# Substitutions in a minibinder against a Bacillota DNA methyltransferase

The target is a DNA methyltransferase from Bacillota.

Target sequence: MRSIVSYKERGNFGNNKYRGNATGKLLIDLHKVYKFSEISDYMSGSFTTRDVGKELNIKTHCYDLNNGFDLIEDDIKERNKFIYWHPPYWDIIKYSGFMYGNKPLKNDLSHIKDYKEFIRALNYCLSKQYASLKLGGRMAILMADVKKNKKLYSMLLDMNKLGTIEQIVIKEQLNCFSNNKQYSNENFIRIAHEYCLILRKDEPYLLSYMITKRGYMDLRNSLKITWKDL

Starting binder sequence: MTIEELLEKIKTKELTDEEAKLLAKLIYEEFKSESGSFKDFKEFTKDLYKNVKREVEDGDIKSEKQKKNSYKAIKYMMKVVKENEKQ

The two are predicted to dock like this:
């Protein structure tokens, strides 16, 4: 596996859903490198992580807000060696009417209006998942940048860094919807990638106090969260 | 002594009851000074205990001295929680 990866998502759906999915291909490549025997995913959304686990014959622990697991409110019970985490991206328009009715669920991070509040909620979720790692355990975190009003908002730059940064994998977006759009000015650089950050837990949780404490200071009940209009 | 110096002692040296009490006090004061609440400190202390216990059970804290120091630090943080709940 190289630090820059590109996956062709289209034309592969004839095999099965996770093989045609760029997330599924990323997980298969990460398994070739790290050889994990089980994987947890606390914001699994679709069936991708579970389907990859079936193909690889590994155990999976897949949870999602829409299936009754609230990463903010609920306890993580696993003692993890590998977590895959694909959190929502900020300021991506989501309409809830076709998936789960017209109301977003409580603590749906995709509905946080303010960017700083969104980062604070992610920092808390990061801290909970990191705490569940065994020593030497890893998190693979898929993240993206967002542009709004000609300003870049980078989750990679703005989230807390826990543990040892082992790698950043650049995942190219081959099916970006803006590939065919005409840009109106010459000073615009389009986003064509995502990041996969690999964190490793190299020291006991207590010794990471300064960063862990900041995650708990970002708890929803300690901070005002402004939700998007529903 | 600073929080960082006391945490370093947890790794390789003996943490006294007085030092563990000081560490718990300094951590709680830092929560308050950074606009944190008693509730934030309480939640942090509970999760810290759960995770240290898990790490001991997993064998991730290999030194007996580090294990004893870690539980001593948590013990005094829990005492701070109990003292402030009565108010």
């Amino acid at each position: 596996m190289r630090s820059i990866v590109s996956y062709k998502e289209r034309g592969n759906f004839g095999n099965n859903k996770y093989r045609g999915n760029a997330t599924g291909k990323l997980l298969i490549d990460l398994h070739k490198v790290y050889k994990f025997s089980e994987i947890s995913d606390y914001m699994s959304g679709s069936f991708t992580t579970r389907d990859v686990g079936k193909e690889l014959n590994i155990k999976t622990h897949c949870y999602d807000l829409n299936n009754g697991f609230d990463l903010i409110e609920d306890d993580i019970k696993e003692r993890n060696k590998f977590i895959y985490w694909h959190p929502p991206y900020w300021d991506i328009i989501k309409y809830s009417g076709f998936m789960y009715g017209n109301k977003p669920l409580k603590n749906d991070l995709s509905h946080i209006k303010d960017y700083k509040e969104f980062i604070r909620a992610l920092n808390y979720c990061l801290s909970k998942q990191y705490a569940s790692l065994k020593l030497g355990g890893r998190m693979a975190i898929l993240m993206a940048d967002v542009k709004k009003n000609k300003k870049l908002y980078s989750m990679l730059l703005d989230m807390n860094k826990l543990g040892t940064i082992e790698q950043i994998v650049i995942k190219e977006q081959l099916n970006c919807f803006s590939n065919n759009k005409q840009y109106s000015n010459e000073n615009f650089i389009r986003i064509a990638h995502e990041y996969c950050l690999i964190l490793r837990k190299d020291e006991p949780y207590l010794l990471s106090y300064m960063i862990t404490k900041r995650g708990y200071m970002d708890l929803r009940n300690s901070l005002k969260i402004t939700w998007k209009d529903l | 002594m600073t929080i960082e110096e006391l945490l370093e002692k947890i790794k390789t040296k003996e943490l006294t009851d007085e030092e563990a009490k000081l560490l718990a006090k300094l951590i709680y004061e830092e929560f308050k000074s950074e606009s944190g609440s008693f509730k934030d400190f309480k939640e942090f202390t509970k999760d810290l205990y759960k995770n240290v216990k898990r790490e001991v059970e997993d064998g991730d804290i290999k030194s007996e001295k580090q294990k004893k120091n870690s539980y001593k630090a948590i013990k005094y943080m829990m005492k701070v929680v109990k003292e402030n709940e009565k108010q």

All structures and outcomes here come from computed predictions, and none is an experimental measurement.

## Charged positions on binder helices 2 and 3

The first variant changes binder lysine 50 to arginine and glutamate 55 to phenylalanine. Predicted binding is far weaker, so the starting design remains the baseline. Originally, Lys50 forms a salt bridge with target Asp75, while Glu55 pairs with target Lys201, rests against Pro204 and Tyr205, and hydrogen-bonds to the Tyr205 backbone. Phenylalanine cannot supply those polar interactions, a plausible cause, but the variant has no reliable placement and the two effects cannot be separated.

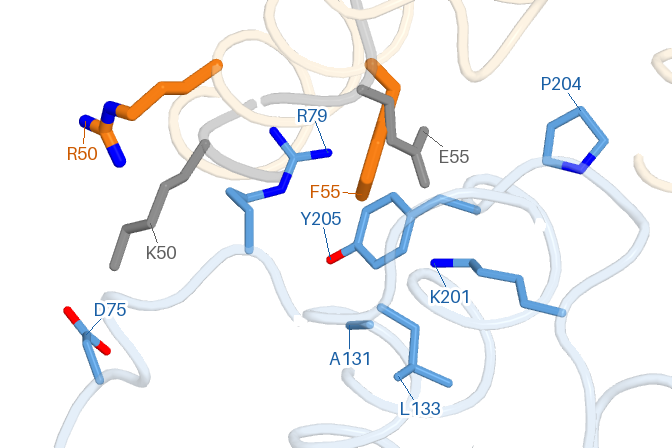
Glutamate 55 to phenylalanine and lysine 50 to arginine, with old side chains in gray, new ones in orange, and target residues including Asp75, Lys201 and Tyr205 in blue. These views use one predicted model apiece and draw its polar contacts as dashes; only those that persist from model to model count as bonds in the text.

Changing binder glutamate 30 to aspartate leaves predicted binding about the same, and the baseline stands. The shorter acid keeps the hydrogen bond to target Tyr209 and the salt bridge to Lys213, which may be why losing its packing against Lys213 matters little.

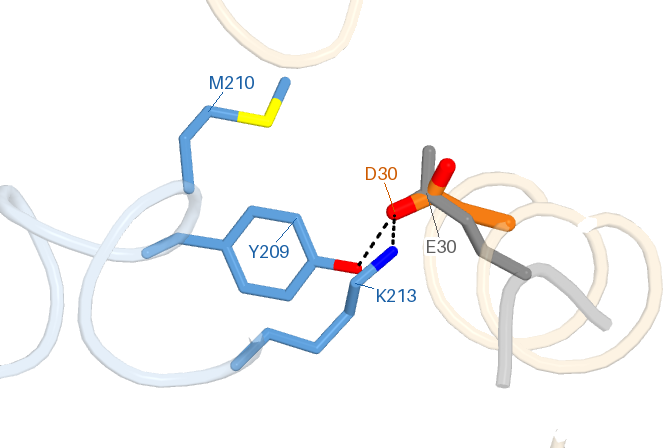
Glutamate 30 to aspartate, beside target Tyr209, Met210 and Lys213.

The next variant pairs glutamate 30 to aspartate with lysine 32 to leucine. The modelled interface improves, and both substitutions enter the baseline. Asp30 retains all of the glutamate's interactions. Elsewhere, binder Ile3 gains contact with target Met210, binder Phe31 with target Tyr209, and binder Arg54 with target Asp75. Since Asp30 alone is neutral, the comparison points to Leu32, yet neither residue at position 32 steadily touches the target. An indirect effect, perhaps a steadier helix 2, is possible.

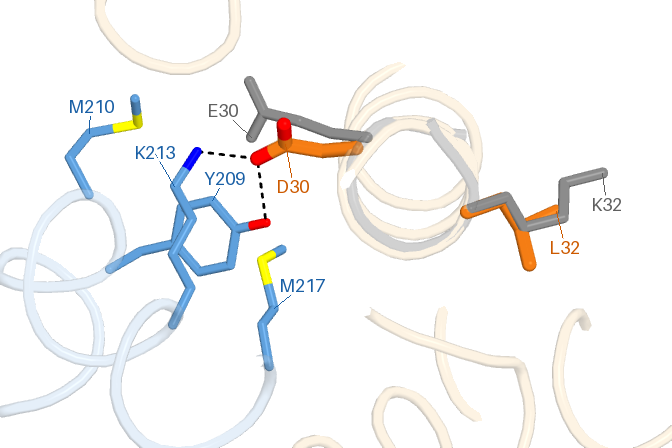
Glutamate 30 to aspartate and lysine 32 to leucine, with target Tyr209, Lys213 and Met217.

With binder lysine 11 changed to tyrosine and aspartate 30 to glutamate, the modelled interaction gets much weaker, and neither is kept. Tyr11 still touches target Leu207 and adds Pro204, but gives up the lysine's salt bridge to Glu203. Glu30 retains its charge pairing with target Lys213 while losing the packing there and the hydrogen bond to Tyr209. Glutamate makes that bond in the starting design, so its length alone is an unlikely explanation.

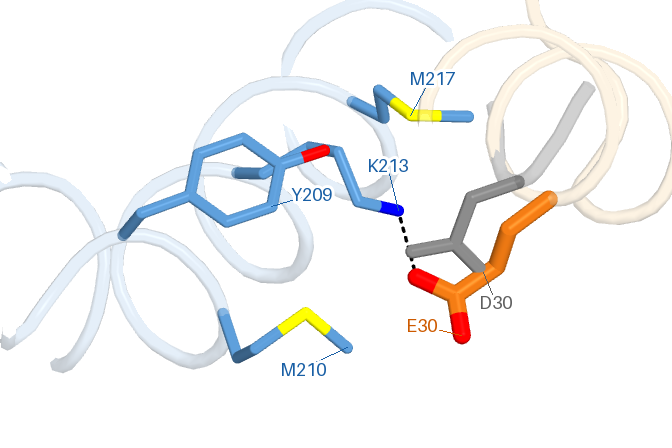
Aspartate 30 to glutamate, near target Tyr209, Lys213 and Met217.

## Around target Tyr209 and the Asp75 loop

Substituting binder phenylalanine 44 to leucine is predicted to weaken binding, so Phe44 stays. Its ring lies against both target Tyr209 and Tyr216, whereas leucine reaches only Tyr216. Farther along helix 3, binder Lys50 and Arg54 lose their salt bridges to target Asp75, suggesting that the larger ring helps seat the helix.

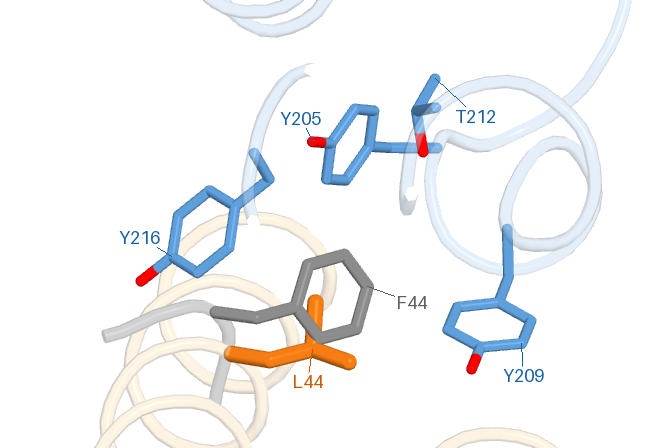
Phenylalanine 44 to leucine, among target Tyr205, Tyr209, Thr212 and Tyr216.

Binder glutamate 34 to alanine comes together with arginine 54 to methionine. The modelled interface deteriorates, leaving the baseline unchanged. Glu34 rests on target Met217, which alanine only grazes. Met54 stays against target Arg79 and removes a close approach of positive charges, but forfeits the salt bridge to Asp75 and the hydrogen bond to the Ile76 backbone. Either substitution could be responsible.

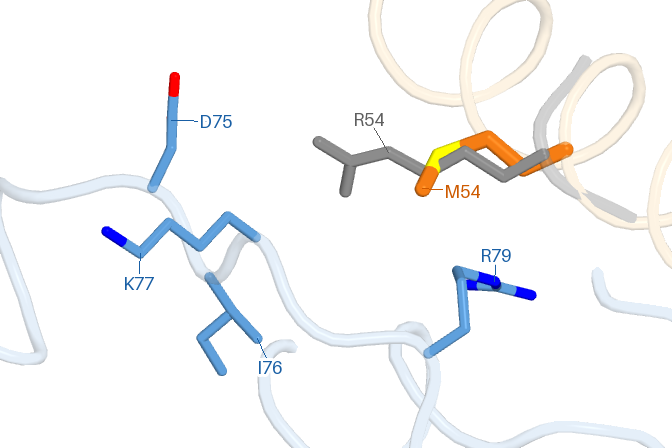
Arginine 54 to methionine, facing target Asp75, Ile76 and Arg79.

When binder glutamate 4 changes to aspartate, predicted binding is weaker, and Glu4 is retained. Glutamate extends from helix 1 to lie against target Met210, while aspartate hardly reaches it. The charge is the same, so length appears to matter here, although contacts also disappear elsewhere, including the hydrogen bond from binder Asp47 to target Tyr216.

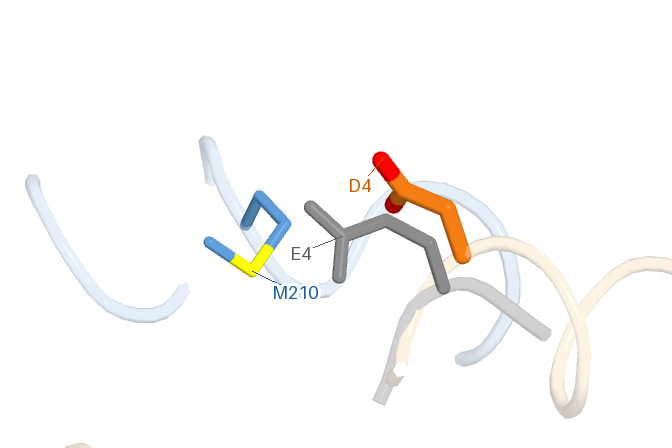
Glutamate 4 to aspartate, next to target Met210.

Combining binder isoleucine 10 to alanine with glutamate 34 to phenylalanine is predicted to weaken binding greatly, and the pair is dropped. Position 10 only skims the target before and after, and Phe34 keeps target Met217 while adding Lys213, so local contacts do not explain the result. Elsewhere, binder Leu7 leaves target Leu206, and binder Arg54 loses target Asp75 and Ile76, which may reflect a poorer overall fit.

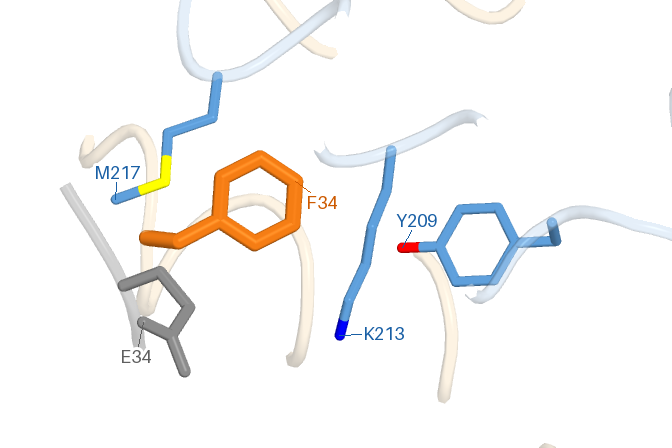
Glutamate 34 to phenylalanine, with target Tyr209, Lys213 and Met217.

Binder isoleucine 27 to tyrosine makes the modelled interaction weaker and is not adopted. Isoleucine sits against target Tyr209, but the new ring scarcely meets it, and the binder shifts. Binder Asp30 loses its hydrogen bond to that tyrosine, and helix 1 trades some contacts for others. The rigid, bulky ring probably fits this space poorly.

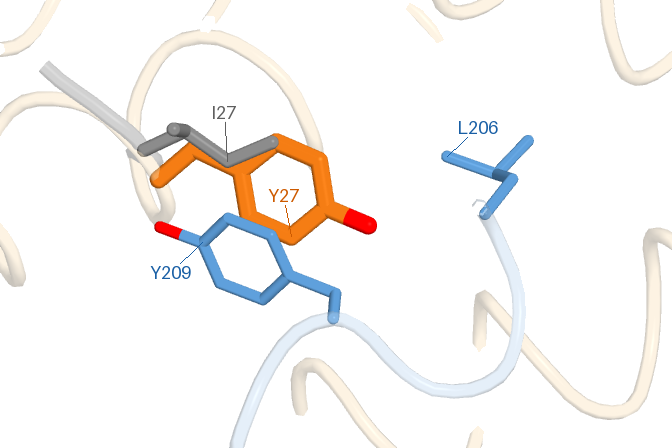
Isoleucine 27 to tyrosine, beside target Leu206 and Tyr209.

## Along binder helix 3 and its neighbors

The next variant changes binder aspartate 40 to asparagine and arginine 54 to lysine. Predicted binding is essentially unchanged, as is the baseline. Where Asp40 only brushes the target, Asn40 settles against Tyr216 and hydrogen-bonds to its backbone. Lys54 still touches target Arg79 but lacks arginine's links to Asp75 and Ile76. A gain may offset a loss, or both may be unimportant.

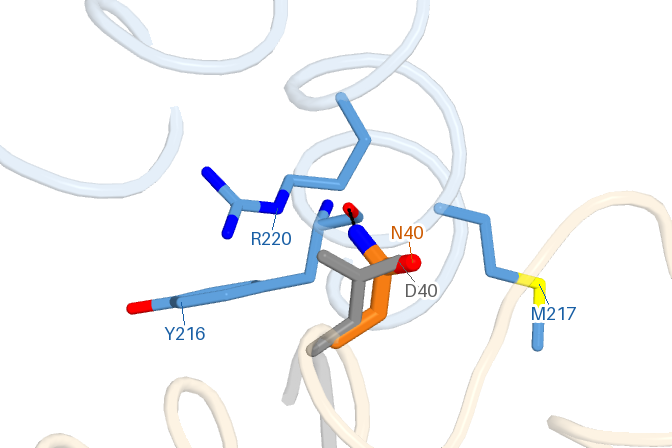
Aspartate 40 to asparagine, near target Tyr216, Met217 and Arg220.

With binder glutamate 4 changed to leucine and glutamate 55 to methionine, the modelled interface deteriorates sharply, and both glutamates stay. No dependable arrangement of the complex emerges, so the new contacts are unknown. Methionine cannot reproduce Glu55's bonds to target Lys201 and the Tyr205 backbone, a likely cost, though replacing Glu4 beside target Met210 may contribute.

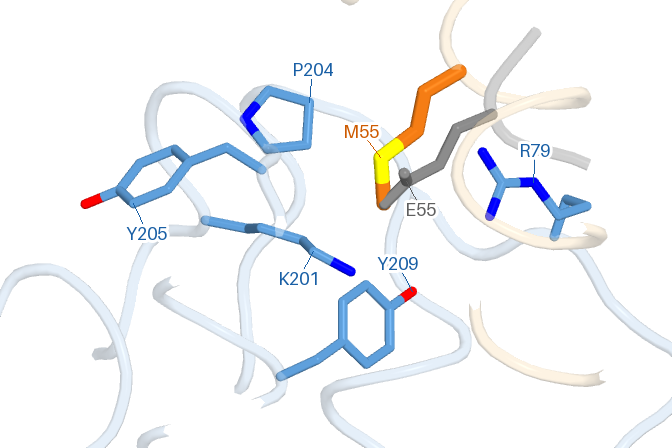
Glutamate 55 to methionine, with target Lys201, Pro204 and Tyr205.

Changing binder isoleucine 27 to methionine is predicted to strengthen binding, and Met27 joins the baseline. Like isoleucine, it lies against target Tyr209. New contacts appear elsewhere: binder Ile10, Glu43 and Phe44 meet target Leu207, Tyr216 and Thr212, respectively. A flexible, unbranched hydrophobic chain may let the helices settle better than either branched isoleucine or bulky tyrosine does.

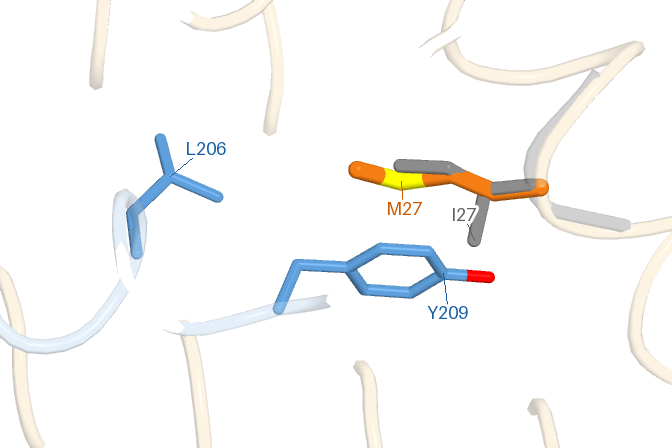
Isoleucine 27 to methionine, beside target Leu206 and Tyr209.

Binder aspartate 40 to valine is paired with glutamate 43 to leucine. The modelled interaction gets stronger, and both carry forward. Position 40 moves its contact from target Arg220 to Tyr216. Leu43 keeps the glutamate's contact with target Tyr216 and also reaches Tyr124, Trp227 and Leu230. This aromatic and aliphatic patch probably suits nonpolar side chains better than acids, though neither substitution is tested alone. The gain comes despite binder Lys11 losing its salt bridge to target Glu203.

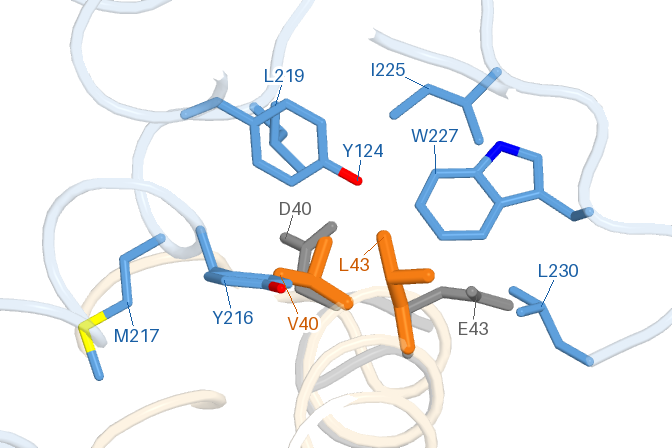
Glutamate 43 to leucine and aspartate 40 to valine, among target Tyr124, Tyr216, Trp227 and Leu230.

Changing binder valine 40 to isoleucine and lysine 42 to glutamate leaves the modelled interface about level, and the baseline holds. Ile40 keeps target Tyr216 and adds Trp227. Lys42 touches target Leu230 and hydrogen-bonds to its backbone, whereas Glu42 makes no lasting contact. Binder Lys46 also lets go of target Asp229 and Leu230. The added packing may balance these losses.

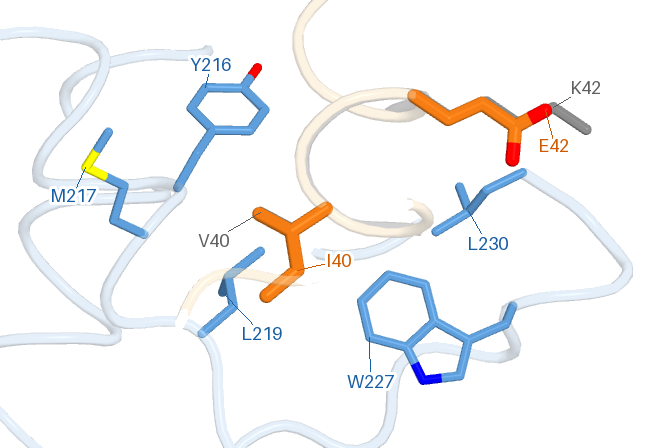
Valine 40 to isoleucine and lysine 42 to glutamate, with target Tyr216, Trp227 and Leu230.

For binder phenylalanine 31 to asparagine together with glutamate 55 to leucine, predicted binding is far weaker, and neither is kept. In the baseline, Phe31 nestles among target Tyr209, Lys213, Tyr216 and Met217, and Glu55 bonds to target Lys201 and Tyr205. The variant cannot be placed with confidence, but it plausibly sacrifices both aromatic packing and a polar anchor.

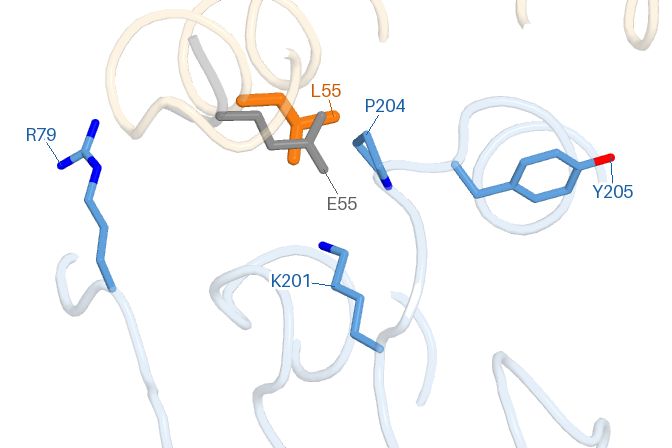
Glutamate 55 to leucine, near target Lys201, Pro204 and Tyr205.

## The whole interface

The best design carries Met27, Asp30, Leu32, Val40 and Leu43. Its predicted binding is far stronger than the starting design's, and its interface is modelled with confidence.

Final binder sequence: MTIEELLEKIKTKELTDEEAKLLAKLMYEDFLSESGSFKVFKLFTKDLYKNVKREVEDGDIKSEKQKKNSYKAIKYMMKVVKENEKQ

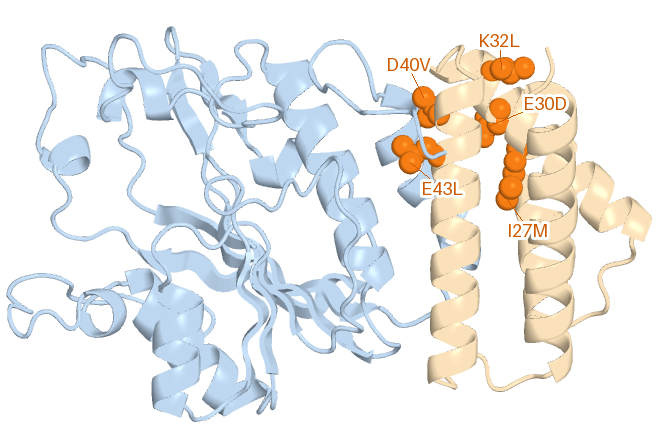
The final complex, with the target in pale blue, the binder in pale orange, and side chains that differ from the start as orange spheres.

The predictions favor hydrophobic cover for target Tyr209 and Tyr216: flexible methionine at binder position 27, phenylalanine at 44 and probably 31, and aliphatic residues at 40 and 43, with Leu43 reaching target Trp227 and Leu230. Binder Leu32 appears to help indirectly.

Among polar positions, they favor an acid at binder position 30 that can engage both target Tyr209 and Lys213, and glutamate over aspartate at position 4. They also favor keeping binder Glu55 against target Lys201 and the Tyr205 backbone. Every variant with a hydrophobic residue there fares far worse, although each carries a second substitution. Binder Arg54 suits the target's Asp75 loop, though lysine is tolerated alongside Asn40.

The predictions argue against a bulky ring at position 27, smaller side chains at 4 and 44, and indiscriminate addition of hydrophobic residues. Nonpolar groups seem to help where the target offers nonpolar surface, and to be costly where they displace an acid bonded to both a target charge and its backbone.